# Nanobody mutations against a RelE/ParE family toxin

The target was a type II toxin-antitoxin system RelE/ParE family toxin.

Target sequence: MISIRWSRKASKQLNKIQKADKKQILEAVDTLSGFPYVLNVKALSNHKYDYRLRVGRYRILFNHIEKIHILSIEEVKKRDDNTY

Starting nanobody (VHH), numbered sequentially along the chain: QVQLVESGGGLVQAGGSLRLSCAASGFTSSLGLMAWFRRAPGKEREFVAYISDSGKYTEYTDSVKGRFTISRDHAKNTVSLQMNSLRPEDTAVYYCAKNQRIGGELLIYWGQGTRVTVSA

Structure prediction before any mutation:
């Protein structure tokens, strides 16, 4: 299993989200400990971040920092936020 | 303090079944992903299955799909692995794993393992 770290930015974004959605996001993020054996993950091309995990209307943007064997959660965004 | 204890391992003939259990104690929360990994003699530890808090997310390695079923009981803070149609290649030490969120970090804990031997 791989360790997971939350960036300050992602933590602040998560704290603004309704309790029920926050719980669902945290449960889905826990499955990233099993990376790469996870559902709903897509590698991103030409993007600031390496991967996206989809959780309902939310996208969890994260990097795999291979040298120190961690996943860093960088942003938590609604899908509609990306169109604006 | 925090502890994961596997049980239910043993010797079984090919085609048989075993049910592994893992009891978690000393954790501040029953929440977090629980998983099974295994290590066969002379091989690296490999992923077998995981289950999320609510059971909404489960995943299995391809070689066990349709034969193994992971489940959890929040009241007892346990995870189980029902292993059916066992094959000699399933012979391994099976390890329970659990993550726990402490502050901004997701920490991973491992059990001591339980031995499963499948005879031809």
């Amino acid at each position: 299993m791989i360790s997971i770290r939350w960036s300050r930015k992602a933590s602040k974004q998560l704290n603004k989200i309704q309790k029920a959605d926050k719980k669902q996001i945290l449960e889905a993020v826990d499955t990233l400990s099993g990376f790469p054996y996870v559902l709903n993950v897509k590698a991103l091309s030409n993007h600031k971040y390496d991967y996206r995990l989809r959780v309902g209307r939310y996208r969890i943007l994260f990097n795999h920092i291979e040298k120190i064997h961690i996943l860093s959660i960088e942003e938590v965004k609604k899908r509609d936020d990306n169109t604006y | 303090q925090v502890q994961l204890v596997e049980s239910g391992g043993g010797l079984v003939q090919a085609g048989g079944s075993l049910r592994l259990s893992c009891a978690a104690s000393g954790f501040t929360s029953s929440l977090g992903l629980m998983a099974w990994f295994r290590r066969a003699p002379g091989k690296e530890r490999e992923f077998v299955a995981y289950i999320s808090d609510s059971g909404k997310y489960t995943e299995y390695t391809d070689s066990v799909k349709g034969r193994f079923t992971i489940s959890r009981d929040h009241a007892k803070n346990t995870v189980s692995l029902q292993m059916n149609s066992l094959r000699p290649e399933d012979t391994a030490v099976y390890y329970c794993a659990k993550n726990q969120r402490i502050g901004g970090e997701l920490l991973i804990y491992w059990g001591q393992g339980t031995r499963v031997t499948v005879s031809a």

All structures and changes in binding were computational predictions, and none was checked by experiment.

## A97->S

The starting nanobody served as the first template. Its A97, in CDR3, only grazed target M1 and was changed to serine. Predicted affinity fell, and the mutation was dropped. No reliable complex was obtained, but the added hydroxyl may have been poorly suited to the surroundings of a nonpolar methionine.

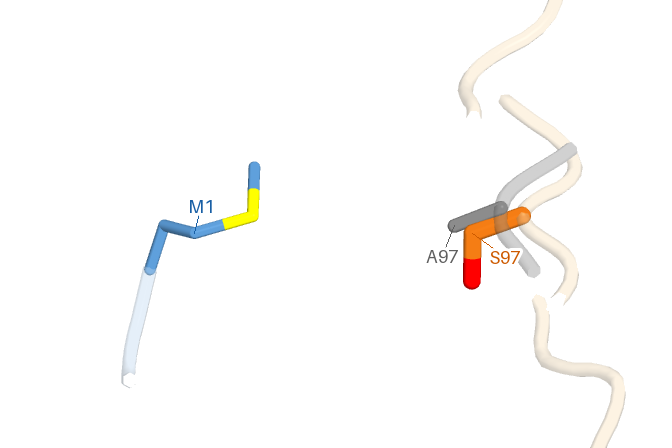
A97->S beside target M1, with the old side chain in gray, the new one in orange and the target residue in blue. The close-ups each come from a single predicted structure, whose polar contacts are dashed; the description keeps to bonds found in a majority of the models.

## L33->A

In CDR1, L33 rested against the target's helical residues D30 and T31. Trimming it to alanine was predicted to be harmful, so leucine stayed. The candidate could not be placed with confidence; a methyl group was probably too small to cover this part of the helix.

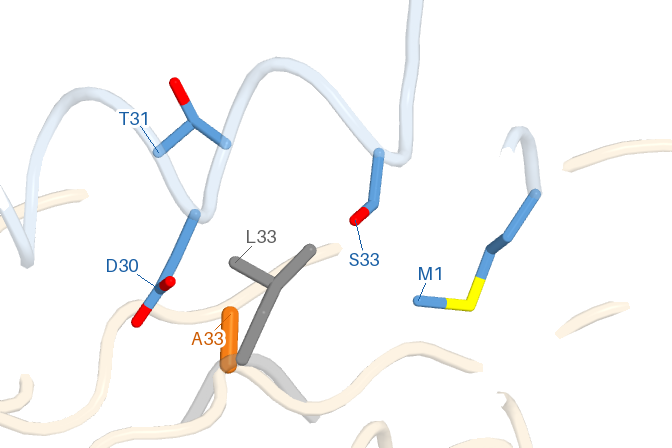
L33->A overlaid on the template's pose, with target M1, D30, T31 and S33.

## S54->G and Y57->K

This candidate altered two CDR2 residues: S54, which hydrogen-bonded to target E27 through both backbone and side chain, and Y57, which lay across target E27, A28 and T31. The pair lowered predicted affinity and was not kept. The binding mode became uncertain. Loss of the serine hydroxyl or of the aromatic surface could have been responsible, but their effects were not separated.

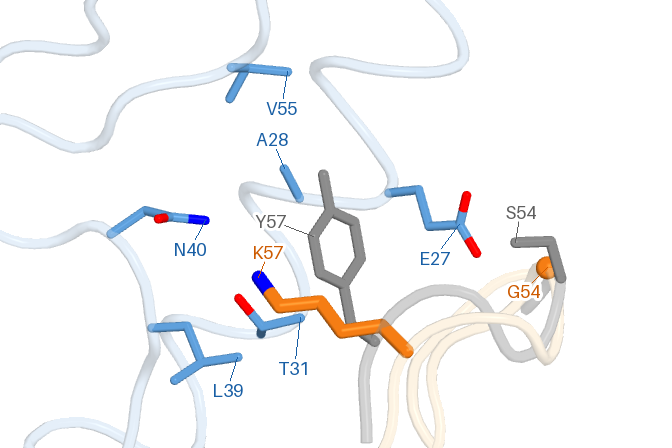
S54->G and Y57->K overlaid on the template's pose, near target E27, A28 and T31.

## E59->D

E59 of CDR2, in marginal contact with target loop residues Y37 and L39, was shortened to aspartate. Predicted affinity declined, leaving the template unchanged. No dependable pose emerged, and the slight original contacts did not explain why a shorter acid fared worse.

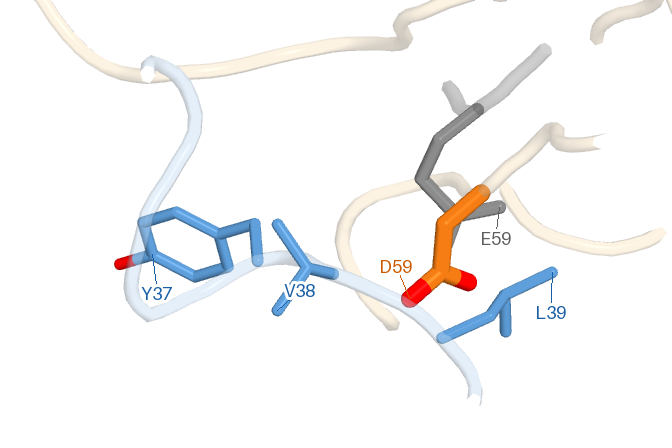
E59->D with target Y37, V38 and L39.

## D53->N

The CDR2 residue D53 touched target E27 and hydrogen-bonded to it through the backbone, which placed two negative charges close together. Substituting neutral asparagine was predicted to be harmful, and aspartate was retained. The complex could not be modelled reliably. Removing a like charge might have been expected to help, so the aspartate perhaps had another role, such as shaping the loop.

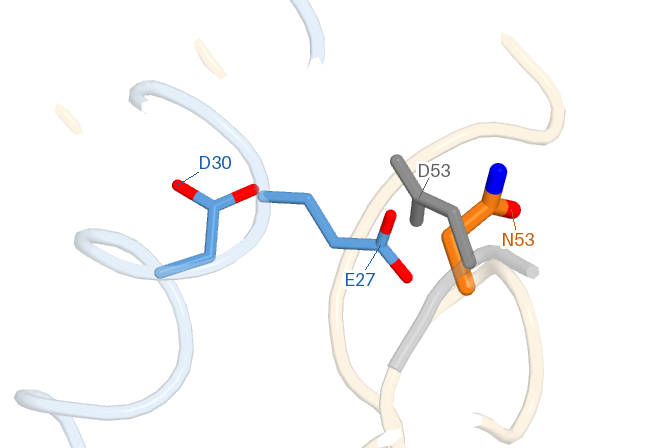
D53->N with target E27 and D30.

## Y50->F

Y50 in CDR2 pressed against target T31 and V38 and formed a hydrogen bond to the backbone of target Y37. With phenylalanine in its place, predicted affinity fell, and the candidate was set aside. Its pose was unresolved, but because the mutation removed only the hydroxyl, the lost hydrogen bond was the likely cost.

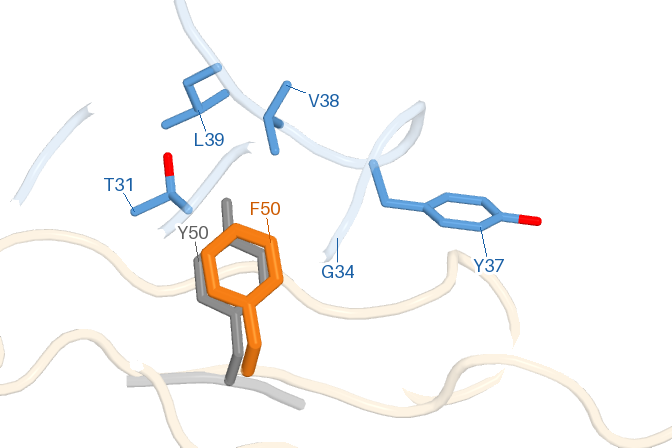
Y50->F with target T31, G34, Y37, V38 and L39.

## E105->I and L106->I

Two adjacent CDR3 residues became isoleucine. E105 had only brushed target I4, whereas L106 had contacted target I4 and D30 and made a backbone-to-backbone hydrogen bond with I4. Predicted affinity rose, and this candidate became the template.

I105 still made little contact with target I4. I106 kept the hydrogen bond and packing at I4 but no longer lay against D30, and binder G104 gained a backbone-to-backbone hydrogen bond with target W6. Beta-branched residues favor an extended chain, so the isoleucines may have helped CDR3 pair with the target strand. This comparison could not assign the gain to either mutation.

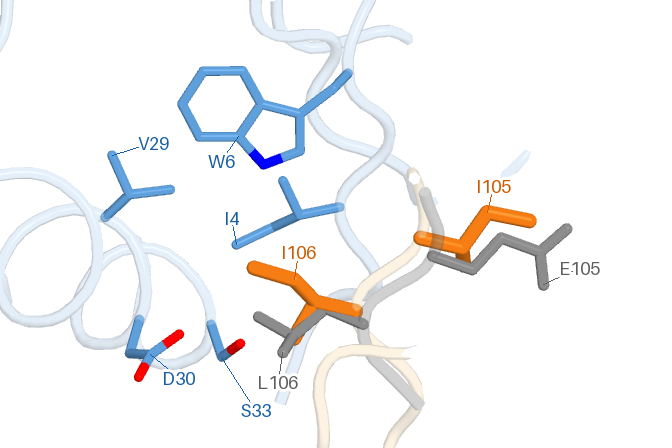
E105->I and L106->I with target I4, W6, V29, D30 and S33.

## A35->D

A35 of CDR1, which lay just within reach of target M1, was replaced by aspartate. A steep fall in predicted affinity followed, and alanine was kept. No trustworthy pose was found. A carboxylate was probably costly to accommodate in a sheltered position near the methionine.

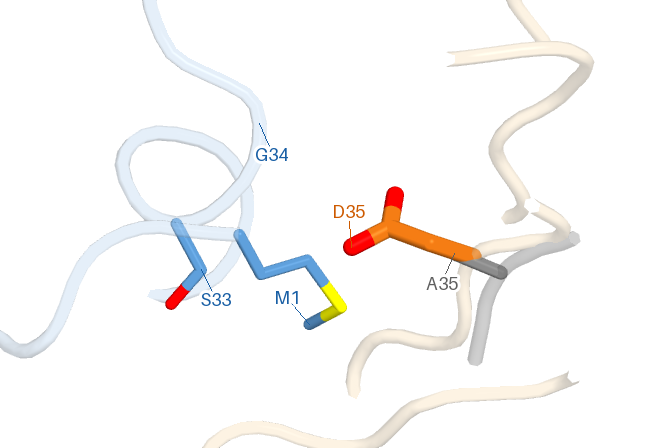
A35->D overlaid on the template's pose, with target M1, S33 and G34.

## K98->M

At the base of CDR3, K98 had only a glancing contact with target M1. Methionine here was predicted to be very harmful and was not adopted. The candidate had no well-defined binding mode, and the interface contacts did not account for so large an effect; the lysine may have supported the nanobody's own structure.

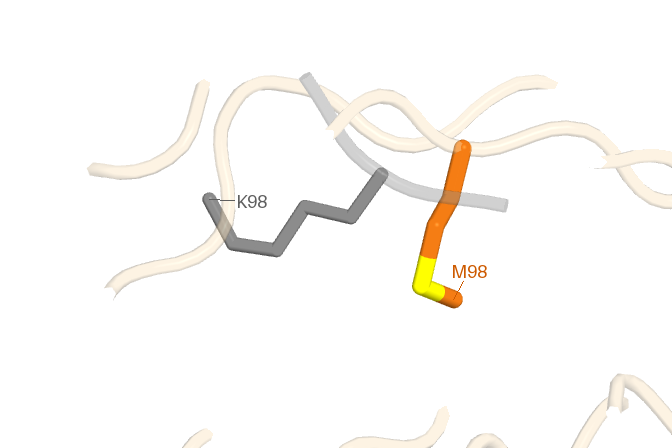
K98->M, with no target residue near enough to be drawn.

## N99->Y and G104->E

Both mutations lay in CDR3. N99 had contacted target M1 and hydrogen-bonded to target S33 and the D30 backbone, while G104 had paired with the backbone of target W6. Together they reduced predicted affinity, and the template stood.

The nanobody was modelled in a different pose, with Y99 against target T31 and L39 and hydrogen-bonded to the Y37 backbone. E104 had no consistent target contact. Tyrosine may have been too bulky for the asparagine's site, although a contribution from the glutamate could not be excluded.

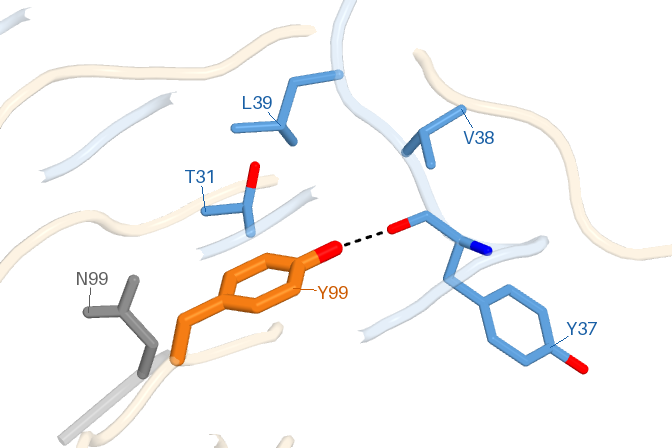
N99->Y with target T31, Y37, V38 and L39, the template being overlaid on the candidate's pose.

## E59->V and N99->H

In this template, E59 of CDR2 leaned on target Y37, and N99 of CDR3 still engaged target M1, D30 and S33. When they became valine and histidine, respectively, predicted affinity fell sharply. Neither was carried forward, and the pose was uncertain. Histidine may have failed to reproduce the amide's hydrogen bonds, or valine may have disturbed the contact with target Y37.

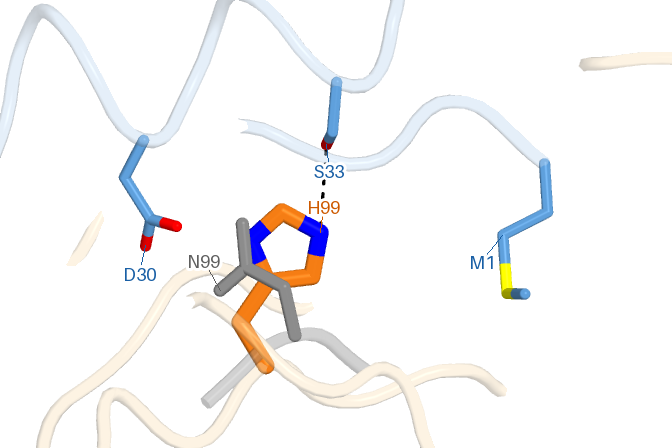
N99->H with target M1, D30 and S33.

## R101->K

R101 in CDR3 had formed a salt bridge with target D30 in the starting design, but in the current template it merely skimmed target L26. The exchange for lysine was predicted to be strongly harmful, so arginine remained. No convincing complex was obtained, and the template's light contact offered little explanation. Positive charge alone seemed insufficient, suggesting a need for arginine's reach or its flat guanidinium group.

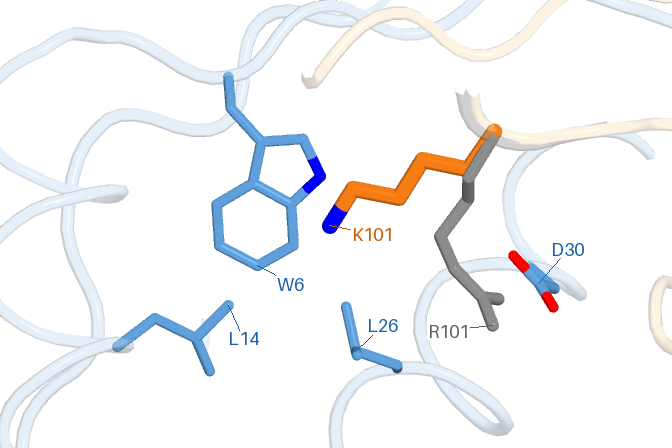
R101->K overlaid on the template's pose, with target W6, L14, L26 and D30.

## Y57->Q and N99->A

Glutamine replaced the CDR2 ring that covered target E27, A28 and T31, and alanine replaced the CDR3 amide that met target M1, D30 and S33. Predicted affinity dropped by a wide margin, and the candidate was discarded. It could not be positioned reliably. Losing aromatic packing and hydrogen bonds along the same helix was a plausible cause, though the share of each was unknown.

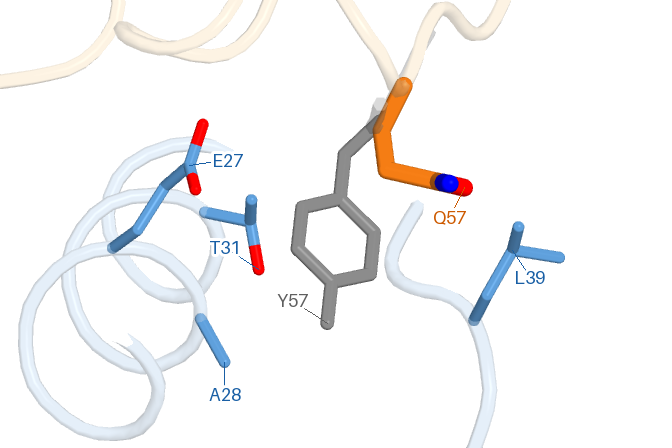
Y57->Q overlaid on the template's pose, with target E27, A28, T31 and L39.

## I108->V

I108 of CDR3 sat against M1 and I2 at the target's N terminus. Shortening it to valine was predicted to be helpful, and the mutation entered the template. V108 preserved both contacts, and framework residue W110 now also met target M1. The smaller side chain may have let the methionine settle against the tryptophan while keeping the site hydrophobic.

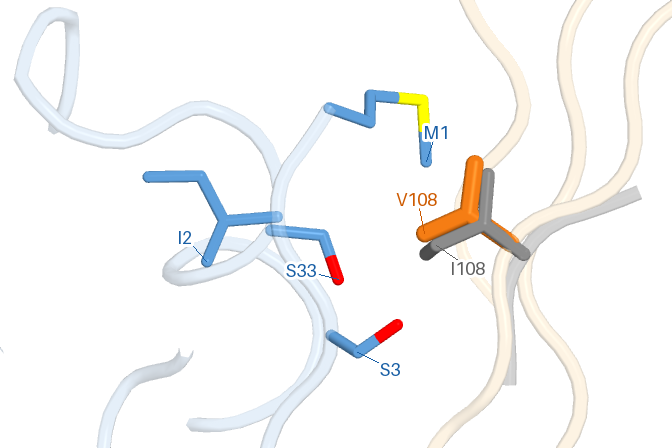
I108->V with target M1, I2, S3 and S33.

## D53->S and R101->E

Before mutation, D53 in CDR2 touched target E27 and bonded to it through the backbone, and R101 in CDR3 now rested on target L26. Introducing serine and glutamate caused a large fall in predicted affinity, and both were rejected. The bound arrangement was undetermined. An acid at binder position 101 might have been repelled by target D30, but both positions had already proved sensitive to milder changes.

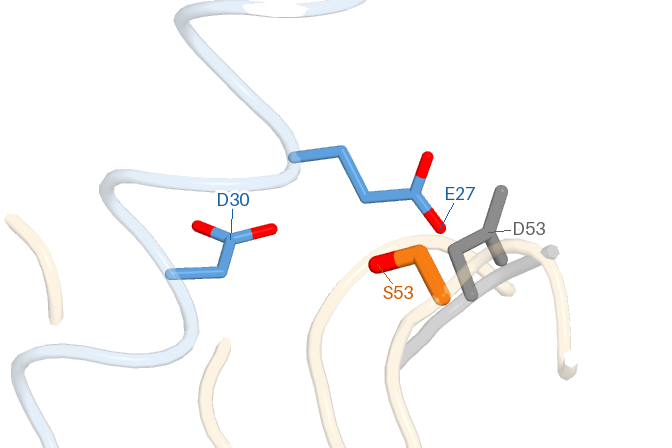
D53->S overlaid on the template's pose, with target E27 and D30.

## I105->E

This candidate restored the starting glutamate at CDR3 position 105, where isoleucine lightly touched target I4 and R5. Predicted affinity fell, so I105 was retained. Glutamate made the same faint contacts, which therefore did not explain the difference. The reversal indicated that I105 contributed in its own right, possibly through its preference for a strand conformation.

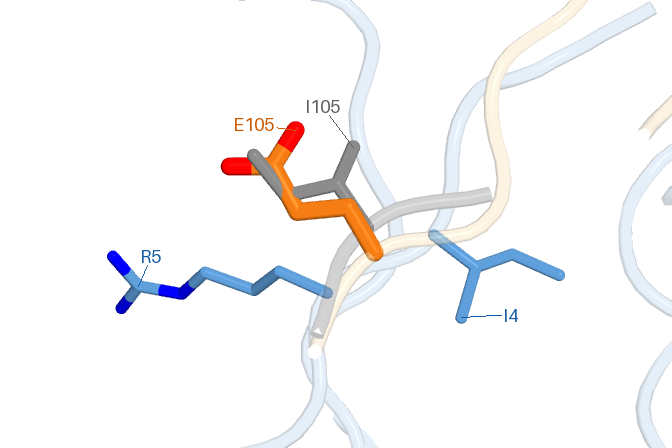
I105->E with target I4 and R5.

## G104->L

G104 in CDR3, whose backbone hydrogen-bonded to that of target W6, was changed to leucine. Predicted affinity rose substantially, making this candidate the template. L104 maintained the hydrogen bond and also laid its side chain against target W6. The gain probably came from adding hydrophobic contact with the tryptophan, perhaps aided by a less flexible backbone.

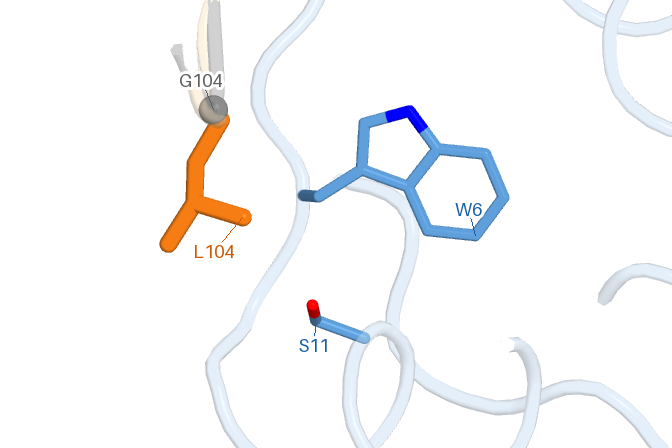
G104->L with target W6 and S11.

## L33->I

L33 of CDR1, by now in contact with target M1, D30 and T31, was exchanged for isoleucine. The mutation was predicted to be harmless but offered no clear gain, and the template kept leucine. I33 touched the same residues. Elsewhere, binder D53 lost its backbone hydrogen bond to target E27, along with its proximity to the like charges of E27 and D30. These changes may have offset each other, while the equally sized side chain apparently filled the site adequately.

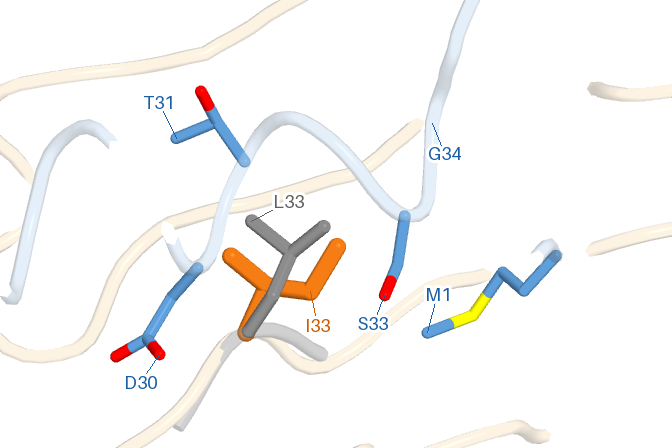
L33->I with target M1, D30, T31, S33 and G34.

## The design combining G104->L, E105->I, L106->I and I108->V

The best design carried four CDR3 mutations, and its predicted affinity was far above that of the starting nanobody. Its interface was modelled with confidence.

Final sequence: QVQLVESGGGLVQAGGSLRLSCAASGFTSSLGLMAWFRRAPGKEREFVAYISDSGKYTEYTDSVKGRFTISRDHAKNTVSLQMNSLRPEDTAVYYCAKNQRIGLIILVYWGQGTRVTVSA

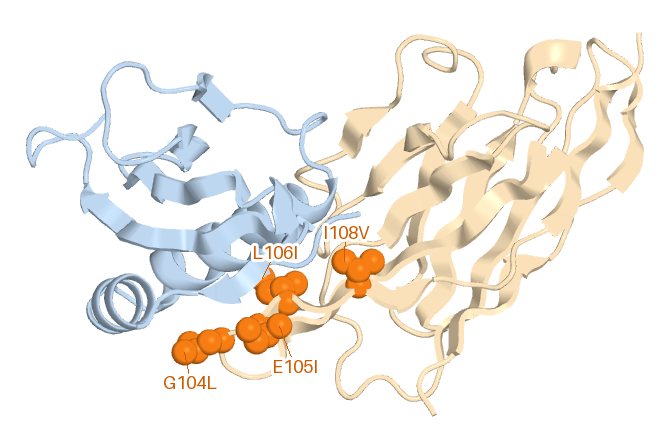
The whole final complex, with the target in pale blue, the binder in pale orange and the side chains that differ from the start as orange spheres.

The predictions favored a CDR3 that paired with the target strand, with backbone hydrogen bonds from binder positions 104 and 106 to target W6 and I4. Aliphatic side chains suited this stretch: leucine at 104 against W6, isoleucine at 105 beside R5, and valine at 108 over M1 and I2. Isoleucine at 106 was compatible but was never tested alone. Target M1 was surrounded by a largely nonpolar group of binder residues, including L33, F37, A97, V108 and W110.

Along the target helix, the predictions favored leucine or isoleucine at binder position 33, a tyrosine at 50 able to reach the target Y37 backbone, aspartate at 53, and arginine at 101, which contacted target L26 and formed a salt bridge with D30 in the final model. Binder S52 and S54 supplied hydrogen bonds to target E27, Y57 covered the helix, and N99 bonded to target D30 and S33. Support for keeping S54, Y57 and N99 came only from paired mutations, and S52 was not varied.

The changes to avoid, according to the predictions, were polar or charged replacements for the binder alanines at 35 and 97 near target M1, a much smaller side chain at 33, and methionine in place of K98. Chemical similarity was no guarantee of tolerance, since Y50->F, D53->N, E59->D and R101->K each lowered predicted affinity.